# Side-chain replacements in an antibody Fv against an acyl-CoA thioesterase

The target was an acyl-CoA thioesterase from Alphaproteobacteria.

Target sequence: MKPFAQEFEFARALGLQMVERGDGRCTMAIDVERQRHFSPQGAAHGGVAYSLADTAMGGALTSLLGADQWCATLEIKFNYHVRVGEGRLTCEAAVLHRGKRVANIDARLYQDGRLVSSANGNFAIFAAPVAAPPAAK

Starting Fv, numbered sequentially along each chain: VH: QVQLQQSGAELARPGASVKLSCKASGYTDPLYSMQWLKQRPGQGLEWIGAIYPGIDVAKFTQKFKDKATLTADKSSTTAYMQLSSLASEDSAVYYCARKEVFGPDEDYWGQGTTLTVSS VL: QAVVTQESALTTSPGETVTLTCRSSTGAITEDIRINWVQEKPDHLFTGLIGGTINRLPGVPARFSGSLIGDKAALIITGAQTEDEAIYFCALYRFSYAVFGGGTKLTVL

A model of the two together, with the target as the first chain:
């Protein structure tokens, strides 16, 4: 079974919500709250949008993987276009290209119908840990 | 502007197979799905399934899982639907519709292909 | 599997505003759910009108708009014209499937 973002303590701590996942796509959301998510400068900390996008991109990729495969983030280039305020922030992620060992994934983030951030990332694909047989030698 | 051109009308006998095509022209985003729909005379639209060519994924409603096969030629921007084991209920107009992955969920429709299955 | 429900028929007059609705059996249609509206005219001529619930497609007259009203999606025709007499389908799109409503026959008298 592939892990779901809402099953992790980090995702729960931020309040990440799964909206829809499948067929190489994943939409996630977070309800941004001043008390929980704001930096001292009076807007959402940049890590909020980044964390939402990283999780959604992983969700998109894992929707194409079997139970015997996992993925991990290699790199994400993240562009912050507009400050994120209080309210619902959504991320739409889609796999752009899936190679055997690396996938490239696009993400776009919206608040109040406006594009606030965009990202592209590379993710590794590798075999999920399996119980090895007892050492033969 | 994306334009979709579907292949011409088909006449087939029961038990045969047919392969319908849908070619996109104009400016196109590489992240898209191609949807396929059926309309029998006097009836509404029935969604058959979709293909996502960039990642080799195809999905179907249960009714069409054993009837339809969706493929795409990435180099020619052409999607295909093959219908097998044709019967009279397969006589219909078939549409392709292209949806972009990002943005306002725009639909671009082909002109339809009429399939007639007669003995 | 979701069932999408529309009015079977509506009648309006030229110049009036008419609202067609679209409801999902799986619950309220929210901003996270995408609804497309398609017009069928005689001889099976299908034209997309609205994508993503609110977005008017290129070339579609400005009198057509999409919105959310309560727990339903709506197609609003502001100032209906006789040429708008047609069957209107709404479609609920999810990543792995789509469901079309039965269509609303709009008569303009």

All structures and binding effects described here, however plausible, were computed rather than measured.

## Trial 1: Light R94N

The light R94N change was predicted to hurt binding severely. In the starting design, this CDR-L3 arginine lay against target E20 and formed a salt bridge with it. Asparagine is shorter and uncharged, and the variant could not be placed reliably on the target, suggesting that the charge pair helped anchor the light chain.

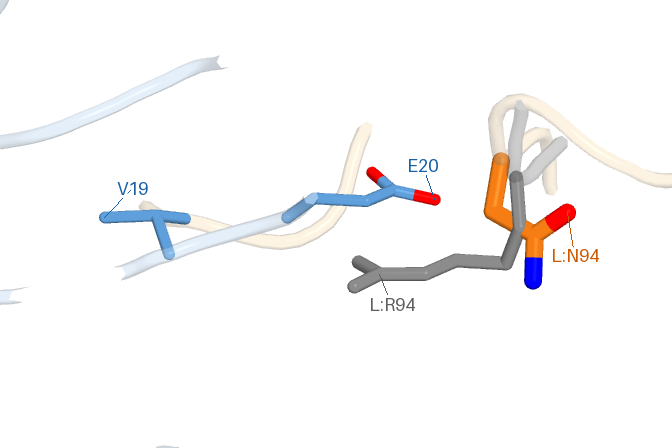
Light R94N beside target V19 and E20, with the old side chain in gray, the new one in orange and target residues in blue. Throughout, dashed lines are the polar contacts of just the one model drawn; the description keeps to bonds found in a majority of the models.

## Trial 2: Light R34Y

For this binder, light R34Y was expected to hinder binding greatly. The CDR-L1 arginine had no consistent target contact in the parent, yet the tyrosine variant had no well-defined binding mode. The parent's contacts did not explain the loss, and the starting design was retained.

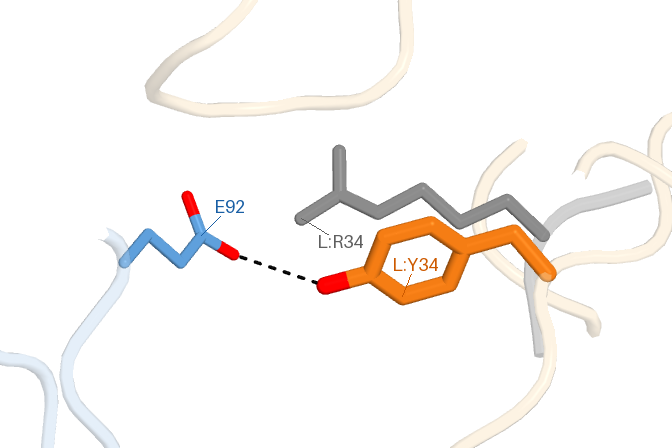
Light R34Y, shown with target E92.

## Trial 3: Heavy G54L

Predicted affinity with heavy G54L was greatly improved. The CDR-H2 glycine had made no lasting contact, whereas leucine rested against target L96. Heavy I55 also gained contact with that residue, and heavy V101 with target R25. Heavy Y52 exchanged its hydrogen bond to target R25 for one to the backbone of target V95.

Covering an exposed leucine with nonpolar side chains shields it from water, which probably contributed to the gain. This variant became the parent.

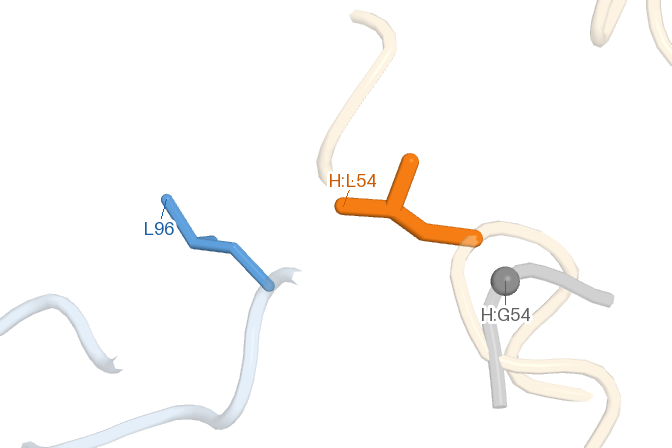
Heavy G54L, shown with target L96.

## Trial 4: Light E31Y and light F95R

Relative to the parent, light E31Y with light F95R sharply reduced modelled binding. Light E31 had formed a salt bridge with target R88. Light F95 had made a backbone hydrogen bond to target E20 and lain across target E20, R21, R25 and C26.

No convincing complex emerged for the variant. Removing a charge pair or bringing an arginine near two target arginines could each have been responsible. Neither replacement was kept.

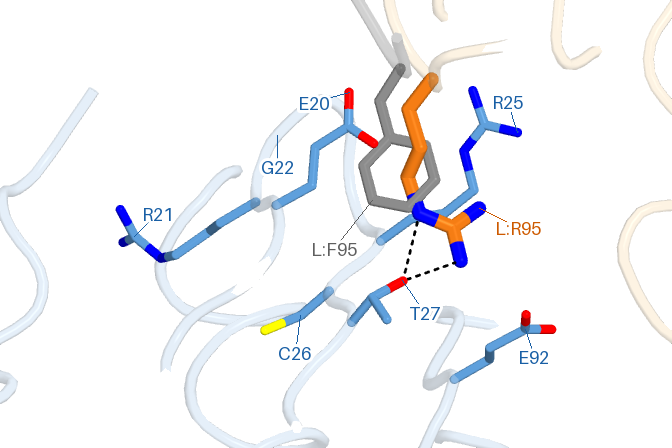
Light F95R among target E20, R21, G22, R25 and C26.

## Trial 5: Heavy Y52K and light R94N

Engineered into the parent, heavy Y52K and light R94N were predicted to loosen binding considerably. Heavy Y52 had leaned on target R25 and hydrogen-bonded to the target V95 backbone; lysine instead formed a salt bridge with target D23. Light N94 only grazed target E20, losing the salt bridge and a hydrogen bond to the target V19 backbone. Elsewhere, CDR-L1 gained contacts while the heavy chain lost some.

Given trial 1, light R94N was the likelier cause, although the lysine was not tested alone. The parent was unchanged.

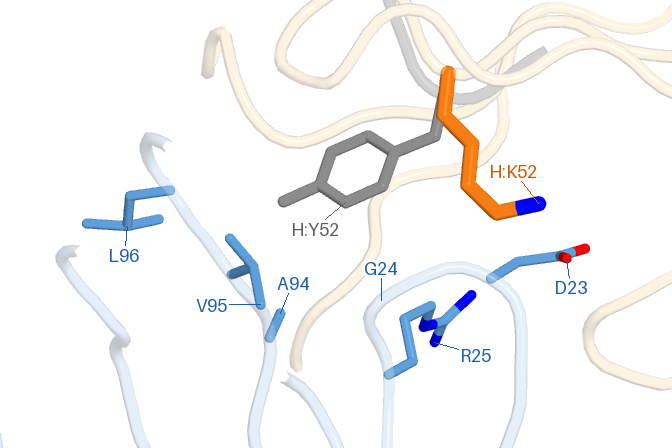
Heavy Y52K near target D23, R25 and V95.

## Trial 6: Heavy F102E

The heavy F102E change hurt computed binding badly. This CDR-H3 phenylalanine had covered target E92, A93, A94, D106 and R108, and with glutamate the Fv found no dependable placement. The replacement probably both removed a broad packing surface and set a negative charge near two acidic residues. Phenylalanine was retained.

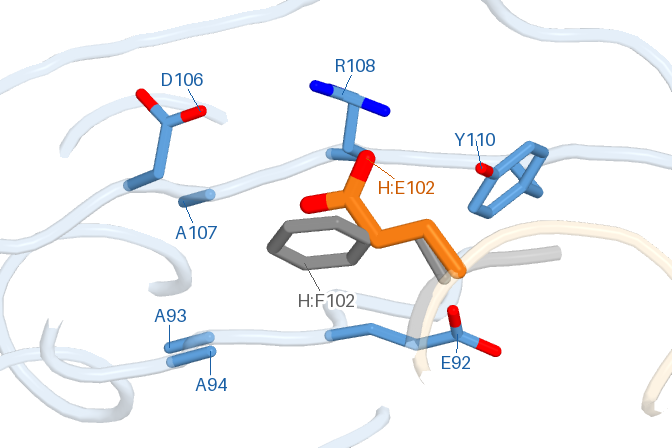
Heavy F102E, laid onto the parent's pose, with target E92, A93, A94, D106 and R108.

## Trial 7: Heavy Y52R

For this binder, heavy Y52R was predicted to be roughly neutral. Like tyrosine, arginine lay against target R25 and hydrogen-bonded to the backbone of target V95, and it also reached that of target D23. Heavy G103 lost its backbone hydrogen bond to target E92. Arginine appeared to be an adequate substitute without offering an advantage, and it was not adopted.

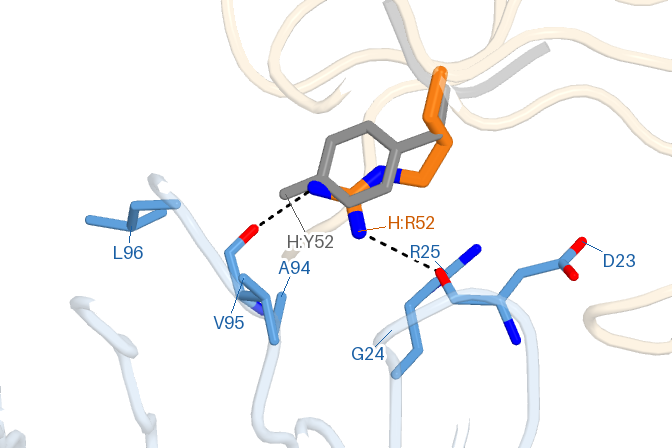
Heavy Y52R near target D23, R25 and V95.

## Trial 8: Heavy Y52N

Expected affinity with heavy Y52N was essentially unaltered. The short asparagine made no persistent target contact. Heavy I55 also parted from target L64, heavy F102 from target A93, and heavy G103 from target E92. These contacts, like the tyrosine's own, apparently added little overall: a residue can sit in an interface without being essential to it. The parent was kept.

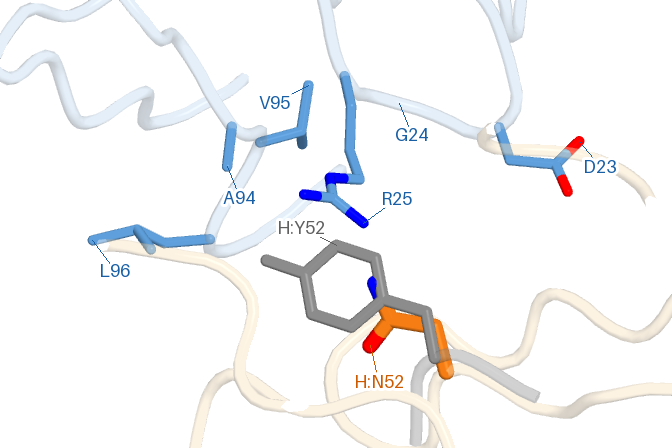
Heavy Y52N near target D23, R25 and V95.

## Trial 9: Light D32L

Relative to the parent, light D32L did essentially nothing to predicted binding. Leucine preserved this CDR-L1 position's contact with target V19 but gave up the salt bridge to target R88. That bridge may have been worth little, since pairing charges costs them some of their hydration. Aspartate remained in the parent.

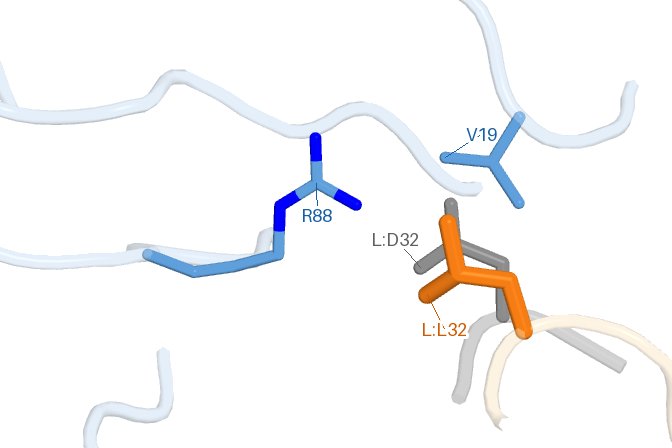
Light D32L, shown with target V19 and R88.

## Trial 10: Heavy I55V and heavy V101I

Introduced together, heavy I55V and heavy V101I loosened modelled binding. The smaller heavy V55 still touched target L64 and V95 but no longer reached L96. Heavy I101, in CDR-H3, stayed against target R25 but lost a backbone hydrogen bond to it, and light R94 lost its bond to the target V19 backbone. Any of these losses might have contributed, and both replacements were discarded.

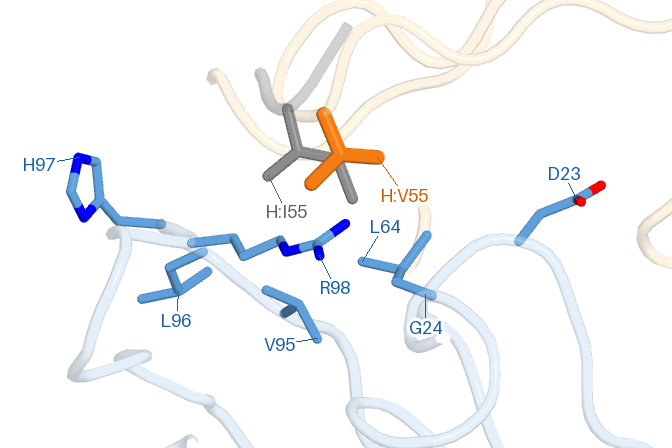
Heavy I55V near target L64, V95 and L96.

## Trial 11: Heavy Y52F and heavy G103P

The combination of heavy Y52F and heavy G103P was predicted to hurt binding. Lacking the hydroxyl, heavy F52 only brushed target D23 and V95. Proline in CDR-H3 exchanged glycine's backbone hydrogen bond to target E92 for packing against target E92 and Y110. Contacts with target L96, A93 and V19 were lost elsewhere.

The tolerance of heavy position 52 in trials 7 and 8 cast suspicion on proline, which restricts a loop's shape, but its effect was not isolated. Neither replacement was carried forward.

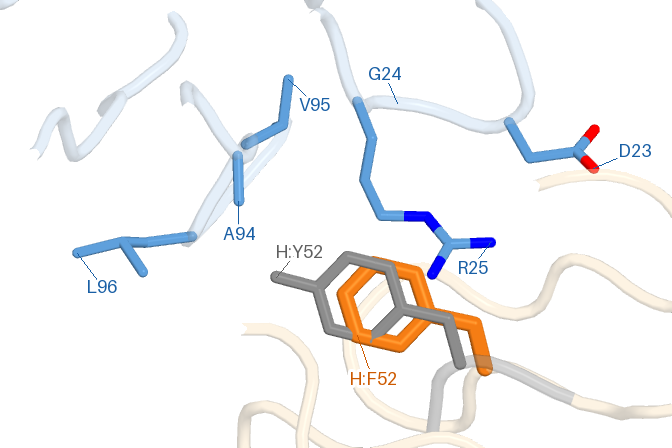
Heavy Y52F near target D23, R25 and V95.

## Trial 12: Heavy V57I

For this binder, heavy V57I was expected to hinder binding. Both side chains at this CDR-H2 position touched target D23 and L64. However, heavy I55 lost contact with target L96, and light R94 lost its hydrogen bond to the target V19 backbone. The extra bulk may have shifted the Fv, though the local contacts gave no clear explanation. Valine was retained.

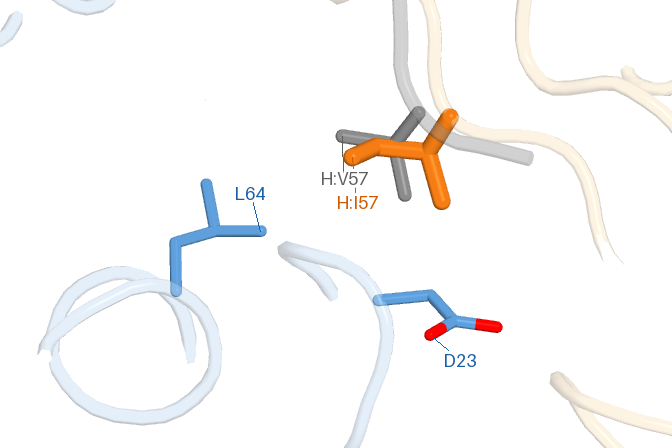
Heavy V57I, shown with target D23 and L64.

## Trial 13: Heavy V57L and light R94G

Computed affinity with heavy V57L and light R94G was severely compromised. Heavy L57 kept contact with target D23 but not L64, while light G94, with no side chain, scarcely reached target E20. Heavy I55 and V101 also withdrew from target L96 and R25, respectively. The result was consistent with the earlier removals of light R94, and the pair was discarded.

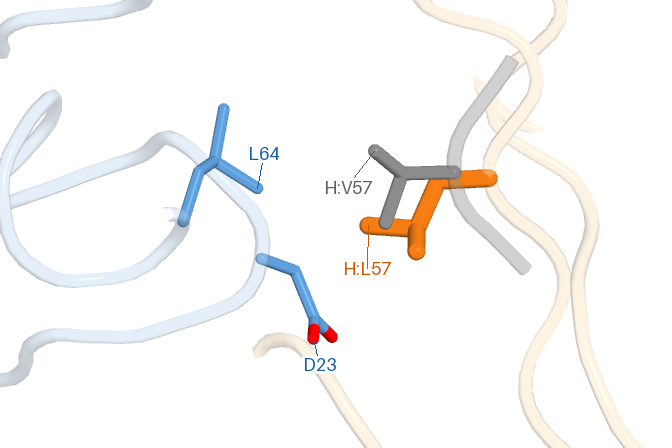
Heavy V57L, shown with target D23 and L64.

## Trial 14: Heavy S33D and light F95I

Relative to the parent, heavy S33D with light F95I improved predicted binding. The CDR-H1 serine had hardly met target R25, whereas aspartate formed a salt bridge with it. Light I95 preserved the backbone hydrogen bond to target E20 and the packing on target E20, R21, R25 and C26, and added G22. Heavy I55 lost contact with target L64, and heavy G103 its bond to target E92.

The gain could have come from the complementary charge, the fit of isoleucine, or both. The two replacements joined heavy G54L in the new parent.

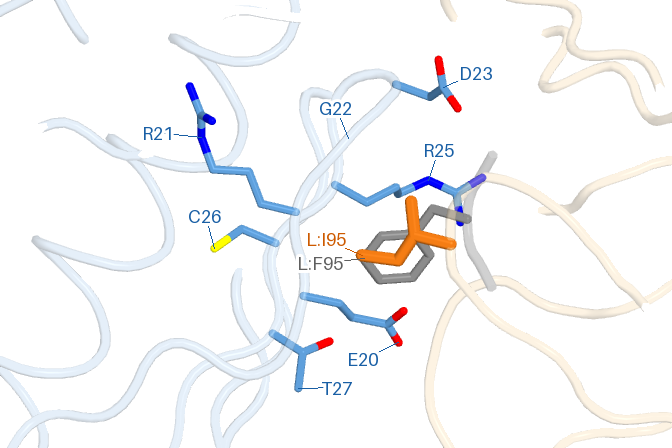
Light F95I among target E20, R21, G22, R25 and C26.

## Trial 15: Heavy V57L

Engineered into this parent, heavy V57L was predicted to preserve binding. Leucine touched target D23 as valine had, although heavy I55 lost contact with target L96. This pointed to light R94G as the main liability in trial 13, with the caveat that the parents differed. Leucine was not adopted.

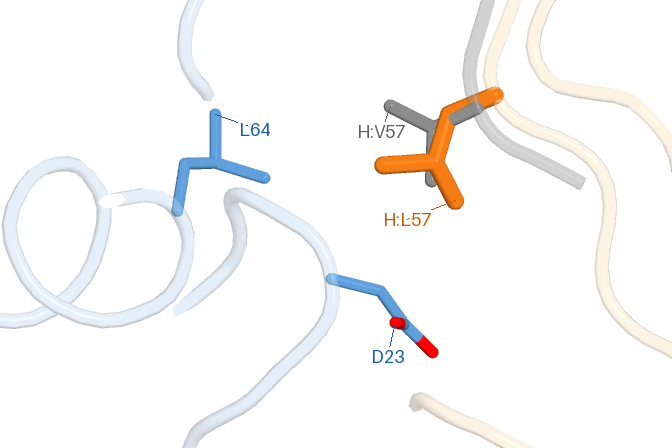
Heavy V57L beside target D23 and L64.

## Trial 16: Heavy P104Y and light E31I

Together, heavy P104Y and light E31I were about neutral for modelled binding. The CDR-H3 proline had no stable target contact, whereas tyrosine hydrogen-bonded to target E92. Light position 31 only skimmed target R88 with either side chain. Heavy F102 gained contact with target A107, but heavy K59 approached the like charge of target R25, possibly offsetting the gains. The parent was retained.

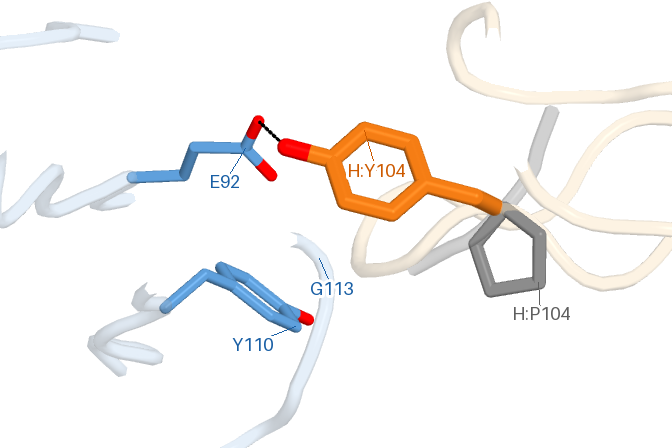
Heavy P104Y near target E92, Y110 and G113.

## The best design

The best design came from trial 14 and carried heavy S33D, heavy G54L and light F95I. It was predicted to bind far better than the starting Fv, with a confidently modelled interface.

Final sequence: VH: QVQLQQSGAELARPGASVKLSCKASGYTDPLYDMQWLKQRPGQGLEWIGAIYPLIDVAKFTQKFKDKATLTADKSSTTAYMQLSSLASEDSAVYYCARKEVFGPDEDYWGQGTTLTVSS VL: QAVVTQESALTTSPGETVTLTCRSSTGAITEDIRINWVQEKPDHLFTGLIGGTINRLPGVPARFSGSLIGDKAALIITGAQTEDEAIYFCALYRISYAVFGGGTKLTVL

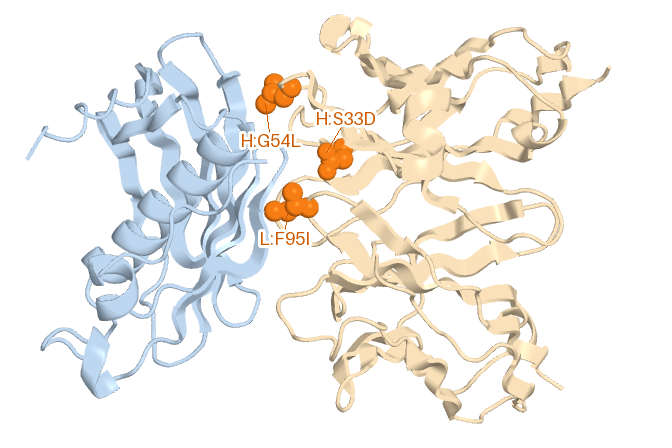
The final complex, with the target in pale blue, the binder in pale orange and side chains that differ from the start as orange spheres.

## What this target wants from a binder

The predictions favored arginine at light 94, paired with target E20, and phenylalanine at heavy 102, spread over target E92, A94, D106 and R108. They also favored nonpolar cover for target L96 from heavy L31, L54 and I55, with leucine at heavy 54 giving the only gain traced to a single replacement. Arginine was strongly preferred to tyrosine at light 34, perhaps because of target E92, with which it formed a salt bridge in the final model.

Around target R25, the favored combination was aspartate at heavy 33 with isoleucine at light 95. Heavy 52 tolerated arginine or asparagine, and light 32 tolerated leucine, all without predicted benefit.

The predictions argued against removing light R94, placing an acid at heavy 102 or using isoleucine at heavy 57. Arginine at light 95, proline at heavy 103 and a shorter side chain at heavy 55 also warranted caution, although each was tested only alongside another replacement.